Mutations in an antibody Fv modelled against a Flavobacteriaceae plasmid stabilization system protein

The binder, an antibody Fv, covered a surface formed mainly by the N-terminal strand and the neighbouring helices of its target, a plasmid stabilization system protein from Flavobacteriaceae. This surface combined hydrophobic side chains with acidic and small polar ones. All structures and outcomes described here were computed, not measured.

Target sequence: MNVEITEIAEKTFYQIISNYNDSKSAKFSSQTLSVIQMIAQNNHIGSKYKKTCFRKFLISNQVYLFYTIEKQTIYIALFWDNKRNPTELDVILNF

Starting design: VH: QVQLVQSGAEVKKPGASVKVSCKAFGYRFTIYRIHWVRQAPGQGLEWVGWIRPRNGDTNYAQKFQGRVTMTRDTSISTAYMELSRLRSDDTAVYYCARRLLRHTPFDIWGQGTMVTVSS VL: DIQMTQSPSSVSASVGDRVTIACRASESISGFLNWYQQRPGKAPQLLIYAASNLQSGVPSRFSGSGSGTDFTLTINSLQPEDFATYYCQQYLSYPYTFGGGTKLEIK

Folding the sequences together gives this model.
Amino acid sequence: MNVEITEIAEKTFYQIISNYNDSKSAKFSSQTLSVIQMIAQNNHIGSKYKKTCFRKFLISNQVYLFYTIEKQTIYIALFWDNKRNPTELDVILNF
Amino acid sequence: QVQLVQSGAEVKKPGASVKVSCKAFGYRFTIYRIHWVRQAPGQGLEWVGWIRPRNGDTNYAQKFQGRVTMTRDTSISTAYMELSRLRSDDTAVYYCARRLLRHTPFDIWGQGTMVTVSS
Amino acid sequence: DIQMTQSPSSVSASVGDRVTIACRASESISGFLNWYQQRPGKAPQLLIYAASNLQSGVPSRFSGSGSGTDFTLTINSLQPEDFATYYCQQYLSYPYTFGGGTKLEIK
């Protein structure tokens, strides 16, 4: 499986870790890679998000990974902190 | 298949410059940062810096600041590292490697480019 | 800069042996340590990330442990393909730094 990440997903990843100390950042990064590996083994392991093409998977207590699969590629669309206003989520996903 | 393919070996004289290329295959080039790491003969690995292909941002190790320039051409999915004012102790194999996100490892490496600096 | 010290610099071992390689950071790097394997004439390949996580496709005979400043790579029941040089690398802060390497040779 190939992995691709959108510019928005990269930005939200760095926003999330910007207030983490180095230990928490390392743990979050390791959890992220573990989730990506699980998705590669079972593409539909995440929950379908509404009637969109996106699936979500919990990385840590409050942060979701939003992704889609096209052909042989995992597209990481967004890292979402569930403390944020949920109306922003649909705008960011273009839905 | 995902891979990074580097340009061929180079022989240079002291004071010259060298430009090594790293072409990405099998993935969208702009997604991963490209790091450069060198290895002198019989020695360990030394980090040179990275480039972010999406926008051209760079970060260089202080040791190379002022002598290294990293660029990319997104239309051909290729990163470049140019090292100027070459010295004999710049003789090394130069690797490119990709990284997805901060605090993630280098998962794919290029095959390496031998740069020999001799008079 | 964070200095990484590997020991031993070389080790001779036989197929089936258990080998342990140590890596020490000059200051705490929490869990930001990778292990790479480099076969002669080849690029490094990722074995372990974040001190203890096996990269996909890496055999379970490889394991990593440690946090803070002291880290260990263990290879259980060596196979012929394991004779290579092993490098640790910190990736907490720039510049990223590598250990000096441990060459694992056939006895």

Binder residues carry the prefix HC (heavy chain) or LC (light chain), unprefixed residues belong to the target, and numbering is sequential along each chain. In the starting model, CDR-H1 and CDR-H2 faced the stretch from N2 to E10, CDR-H3 lay against I5, F13, Y14, I17 and L33, and the light chain reached from D22 to L33. Each step was compared with the parent sequence, the best design up to that point.

In step 1, with HC I31L + HC R52I + LC N53S in place, the Fv was predicted to bind far worse. In the parent, HC I31 of CDR-H1 rested against E4 and I5, HC R52 of CDR-H2 formed a salt bridge with E10, and LC N53 of CDR-L2 grazed S30. The variant could not be placed reliably on the target, and the loss could not be assigned to any one mutation.

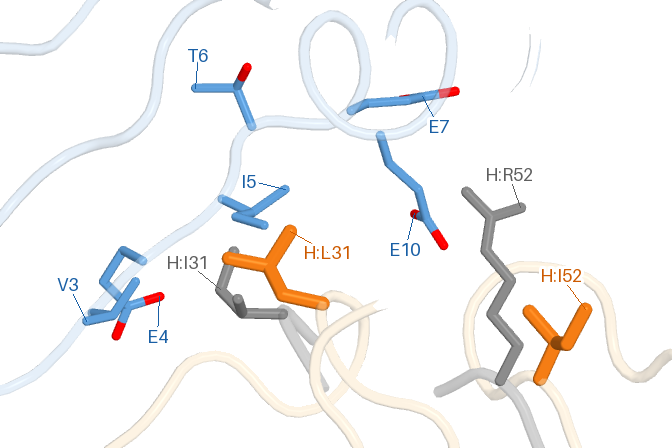
HC I31L and HC R52I are shown with old side chains in gray, new ones in orange, and target residues V3 to E7 and E10 in blue. The close-ups each come from a single predicted structure, whose polar contacts are dashed; only those that persist from model to model count as bonds in the text.

In step 2, the HC R54L + LC Y49W + LC L54T change hurt predicted binding severely. HC R54 in CDR-H2 had hydrogen-bonded to the I5 backbone, leaned on E7 and paired with the charge of E10. Framework residue LC Y49 had covered S30 and L33, while LC L54 in CDR-L2 scarcely reached Q37. No dependable complex emerged. Leucine cannot supply arginine's polar interactions, and tryptophan needs more room than tyrosine, but neither possible cause was isolated.

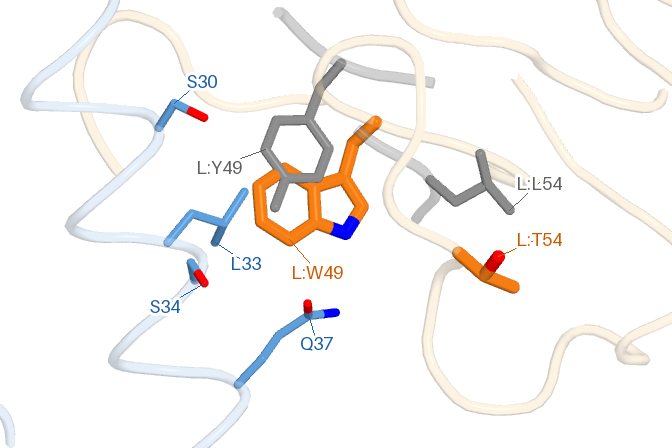
LC Y49W and LC L54T are shown beside target residues S30, L33, S34 and Q37.

In step 3, computed binding by the HC H103E variant trailed far behind that of the parent sequence. The CDR-H3 histidine had hydrogen-bonded to S25, whereas the variant had no well-defined binding mode. Glutamate introduced a negative charge near an already acidic surface, which may have contributed.

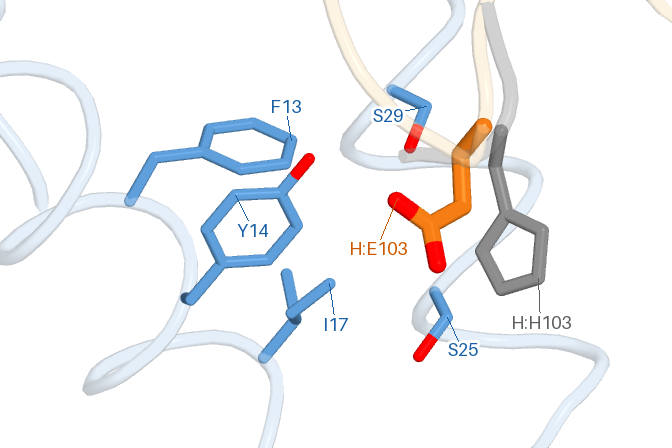
HC H103E is shown with target residues F13, Y14, I17, S25 and S29.

In step 4, the HC R52N variant, modelled with the target, seemed about as good a binder as its parent. The salt bridge to E10 disappeared, and the shorter, neutral asparagine made no consistent contact. The bridge thus appeared dispensable, perhaps because HC R33 and HC R54 also paired with E10 in the parent. The mutation was not retained.

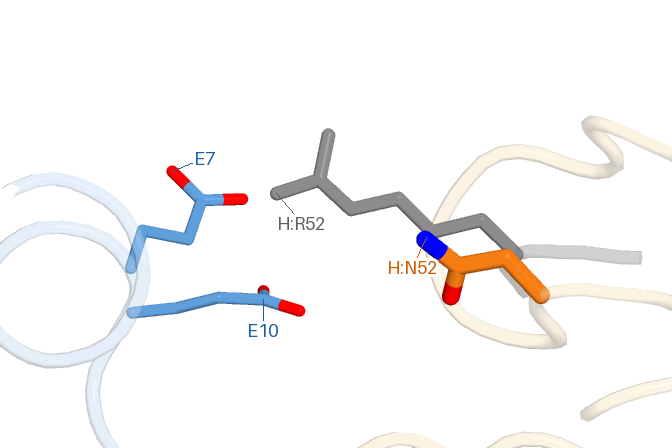
HC R52N is shown near target residues E7 and E10.

In step 5, once HC L101V was made, the predicted interaction was badly undermined. This CDR-H3 leucine had nestled against I5 and F13, and the valine variant found no convincing position on the target. Valine is also hydrophobic, but it is shorter and branches nearer the backbone, so the site seemed to require a particular shape.

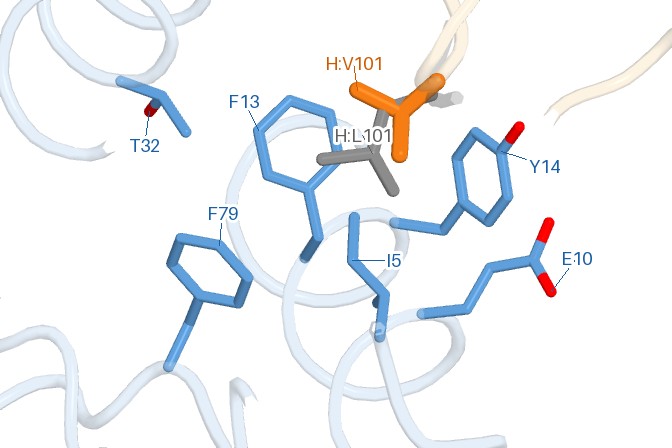
HC L101V is shown among target residues I5, F13, Y14, T32 and F79.

In step 6, with HC H103S in place, the Fv was expected to bind far worse. Histidine's hydrogen bond to S25 gave way to a complex too uncertain to interpret. Serine is small and neutral, so negative charge could not account for both this result and that of glutamate. The starting design remained the parent.

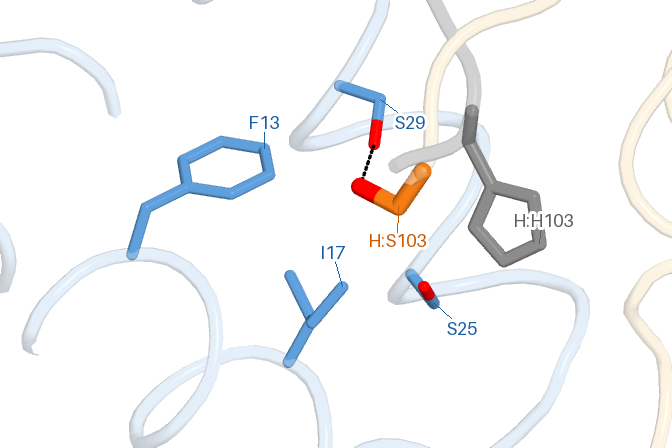
HC H103S is shown with target residues F13, I17, S25 and S29.

In step 7, the HC I31V + HC R33Y + HC H103G change helped predicted binding, and all three mutations were carried forward. In CDR-H1, HC V31 kept isoleucine's contacts with E4 and I5, and HC Y33 replaced a salt bridge to E10 with a hydrogen bond. HC G103 gave up the bond to S25 and only brushed S29. Elsewhere, LC S30 settled against D22, and HC R102 lost contact with I17. The S25 bond was evidently unnecessary in this background. Glycine may have allowed a loop conformation unavailable to glutamate or serine, although no mutation could be credited individually.

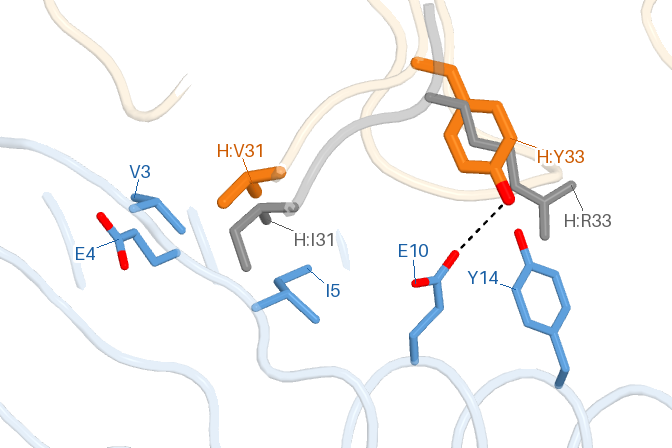
HC I31V and HC R33Y are shown with target residues V3, E4, I5, E10 and Y14.

In step 8, modelled binding by the HC R102I + HC T104K + LC L92H variant fell far short of that of the new parent. In CDR-H3, HC R102 had lain against Y14 and formed a backbone hydrogen bond with it, while HC T104 had no persistent contact. LC L92 in CDR-L3 had touched D22. The variant's placement was unresolved. Branched isoleucine or long, charged lysine might have disturbed CDR-H3, but the three effects could not be separated.

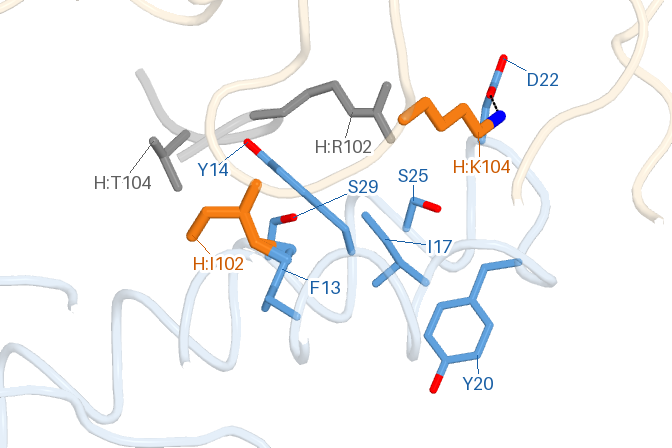
HC R102I and HC T104K are shown with target residues including F13, Y14, I17, D22 and S29.

In step 9, the modelled HC L101I variant was seemingly a much weaker binder. Leucine had packed against I5 and F13, whereas isoleucine yielded no trustworthy arrangement. The two are isomers, so size alone was not the explanation. Together with the valine result, this suggested that branching at the beta carbon suited the position poorly.

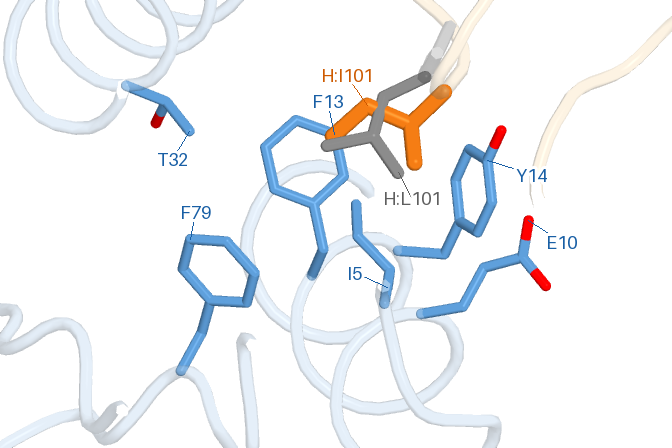
HC L101I is shown among target residues I5, F13, Y14, T32 and F79.

In step 10, with LC F32A in place, the Fv was predicted to bind better and became the parent sequence. The CDR-L1 phenylalanine had spanned D22, S25 and A26, while alanine only skimmed A26. LC S30 exchanged its contact with D22 for a hydrogen bond to S23, and LC Y49 gained contact with Q37. Removing a bulky ring from this largely polar patch may have let the light chain seat more favorably.

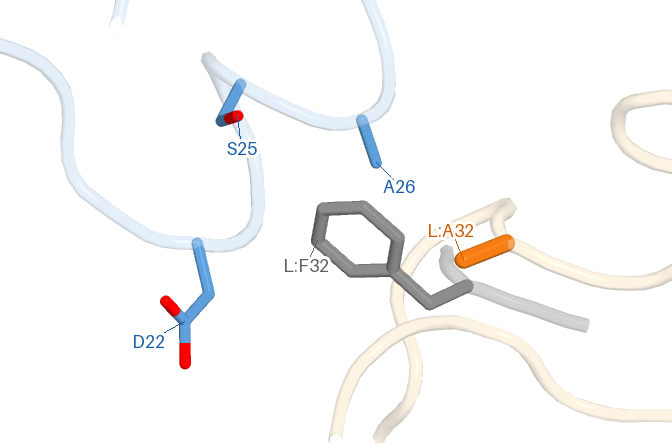
LC F32A is shown beside target residues D22, S25 and A26.

In step 11, the HC L100E + HC R102N + LC L54K change greatly harmed computed binding. HC L100 in CDR-H3 had rested on V3, and HC R102 had contacted Y14 while making backbone hydrogen bonds to Y14 and S29. LC L54 had been marginally in touch with Q37. The new contacts could not be established. A carboxylate beside hydrophobic V3 was one plausible liability and the shortened side chain beside Y14 another, but neither was tested alone.

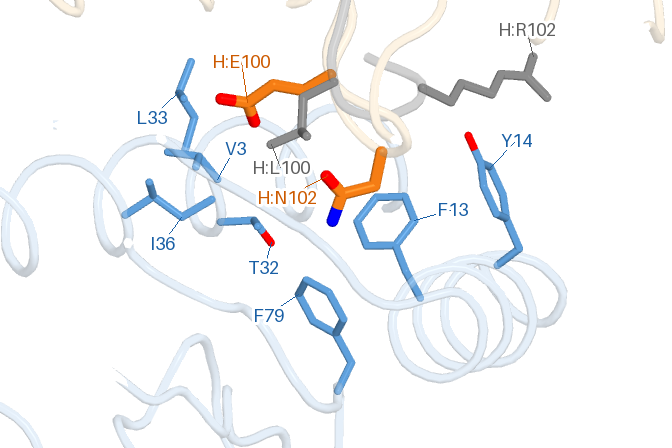
HC R102N and HC L100E are shown with the variant laid onto the earlier design's pose, near target residues including V3, F13, Y14, L33 and I36.

In step 12, predicted binding by the LC S30Y variant trailed that of the parent, which was kept. The CDR-L1 serine had hydrogen-bonded to S23, whereas tyrosine lay across D22 and S23 without that bond. The added surface apparently did not compensate for a well-placed hydroxyl on a short side chain.

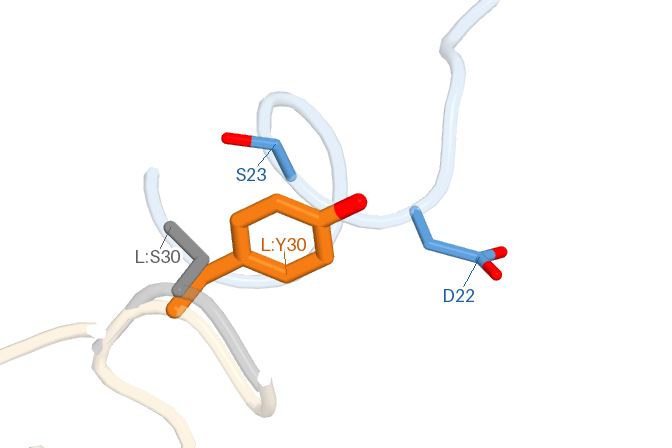
LC S30Y is shown beside target residues D22 and S23.

In step 13, the LC S93R variant appeared to be a stronger binder in the model and was carried forward. Serine at this CDR-L3 position had made no lasting contact, but arginine reached D22, packing against it and forming a salt bridge. Its length and positive charge probably gave this acidic residue a complementary partner.

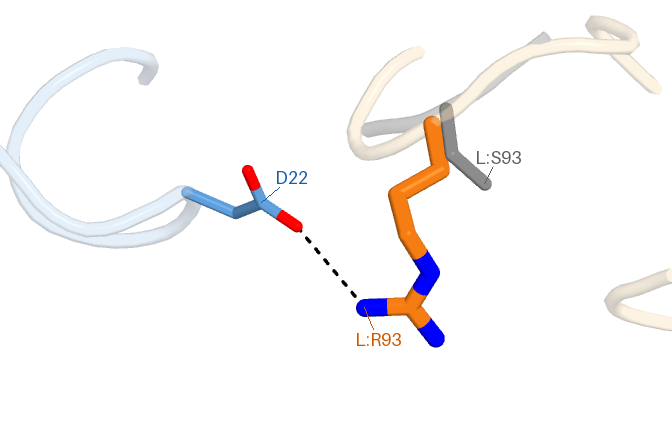
LC S93R is shown with target residue D22.

In step 14, once HC R52N was made again, now in the updated parent, the predicted interaction was essentially preserved. The salt bridge to E10 dwindled to a glancing contact. Although HC position 33 no longer carried a charge, HC Y33 and HC R54 may have engaged E10 sufficiently. The parent kept its arginine.

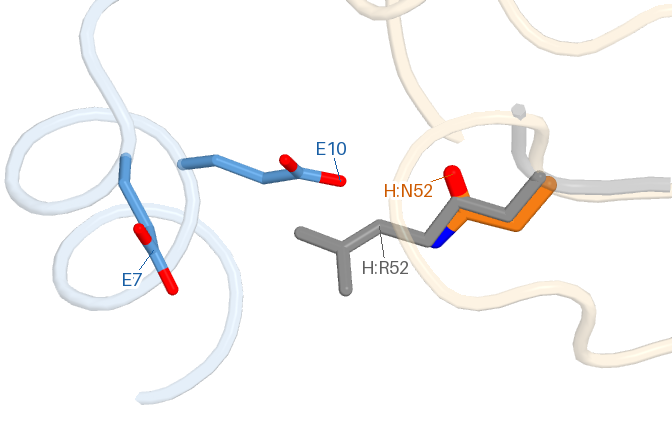
HC R52N is shown alongside target residues E7 and E10.

In step 15, with LC Y49L in place, the Fv was computed to bind far worse. The framework tyrosine had packed against L33 and Q37 and hydrogen-bonded to S34 and Q37, whereas leucine retained only the L33 contact. LC Y91 gained a hydrogen bond to target S30, but the HC G26 backbone bond to N2 was lost, as was packing of HC L100 on V3 and of LC R93 on D22. These scattered changes suggested that tyrosine's ring and hydroxyl helped orient the whole Fv.

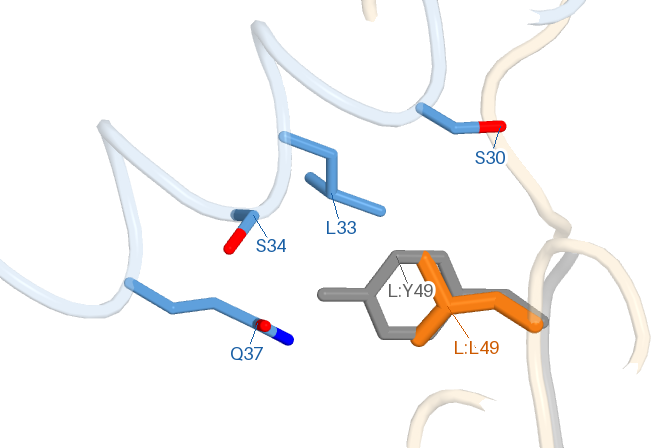
LC Y49L is shown beside target residues S30, L33, S34 and Q37.

In step 16, the HC Y33L change sharply reduced predicted binding and was not retained. Tyrosine had hydrogen-bonded to E10, which leucine hardly reached. Both arginine and tyrosine had offered this carboxylate a polar partner, so the position seemed to call for a long side chain able to donate a hydrogen bond.

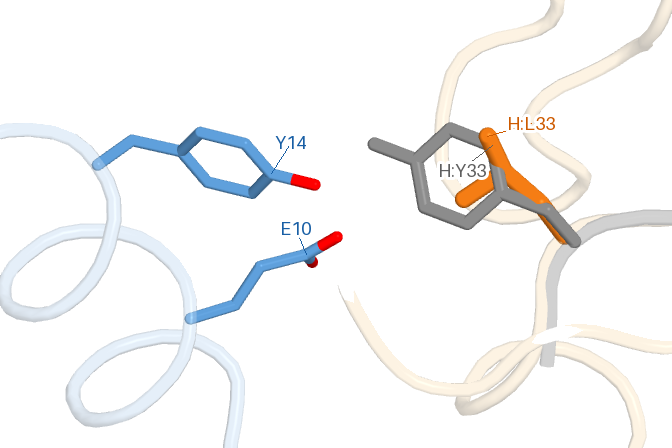
HC Y33L is shown with target residues E10 and Y14.

The best design overall was the one reached in step 13, carrying HC I31V + HC R33Y + HC H103G + LC F32A + LC S93R. It was predicted to bind far better than the starting design, and its interface was modelled with confidence.

Final design: VH: QVQLVQSGAEVKKPGASVKVSCKAFGYRFTVYYIHWVRQAPGQGLEWVGWIRPRNGDTNYAQKFQGRVTMTRDTSISTAYMELSRLRSDDTAVYYCARRLLRGTPFDIWGQGTMVTVSS VL: DIQMTQSPSSVSASVGDRVTIACRASESISGALNWYQQRPGKAPQLLIYAASNLQSGVPSRFSGSGSGTDFTLTINSLQPEDFATYYCQQYLRYPYTFGGGTKLEIK

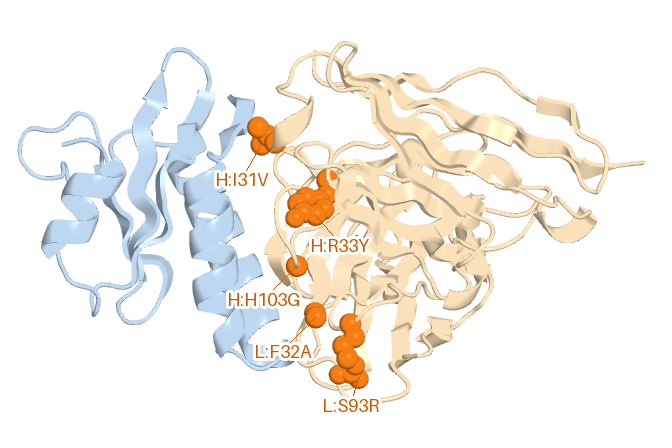
The whole final complex is shown with the target in pale blue, the binder in pale orange, and side chains that differ from the start as orange spheres.

Against this target, the predictions favored a closely fitted hydrophobic centre flanked by polar partners. Single mutations pointed to three key side chains: leucine at HC 101 against I5, F13 and F79; tyrosine at LC 49 against L33, S34 and Q37; and a hydrogen-bond donor such as tyrosine at HC 33 facing E10. Arginines met the acidic residues, with HC R28 at E4, HC R54 at E10 and LC R93 at D22, although the additional bridge from HC R52 appeared optional. HC V31, HC L100 and HC R102 contacted I5, V3 and Y14, respectively, but their individual contributions were not isolated.

Near D22, S23 and A26, the predictions favored small CDR-L1 residues, namely serine at LC 30 and alanine at LC 32, over aromatic rings. Glycine at HC 103 was favored in combination with HC V31 and HC Y33, the only setting in which it was tried. The predictions argued against beta-branched residues at HC 101, glutamate or serine as lone replacements for HC H103, and leucine in place of the hydrogen-bonding tyrosines at HC 33 and LC 49.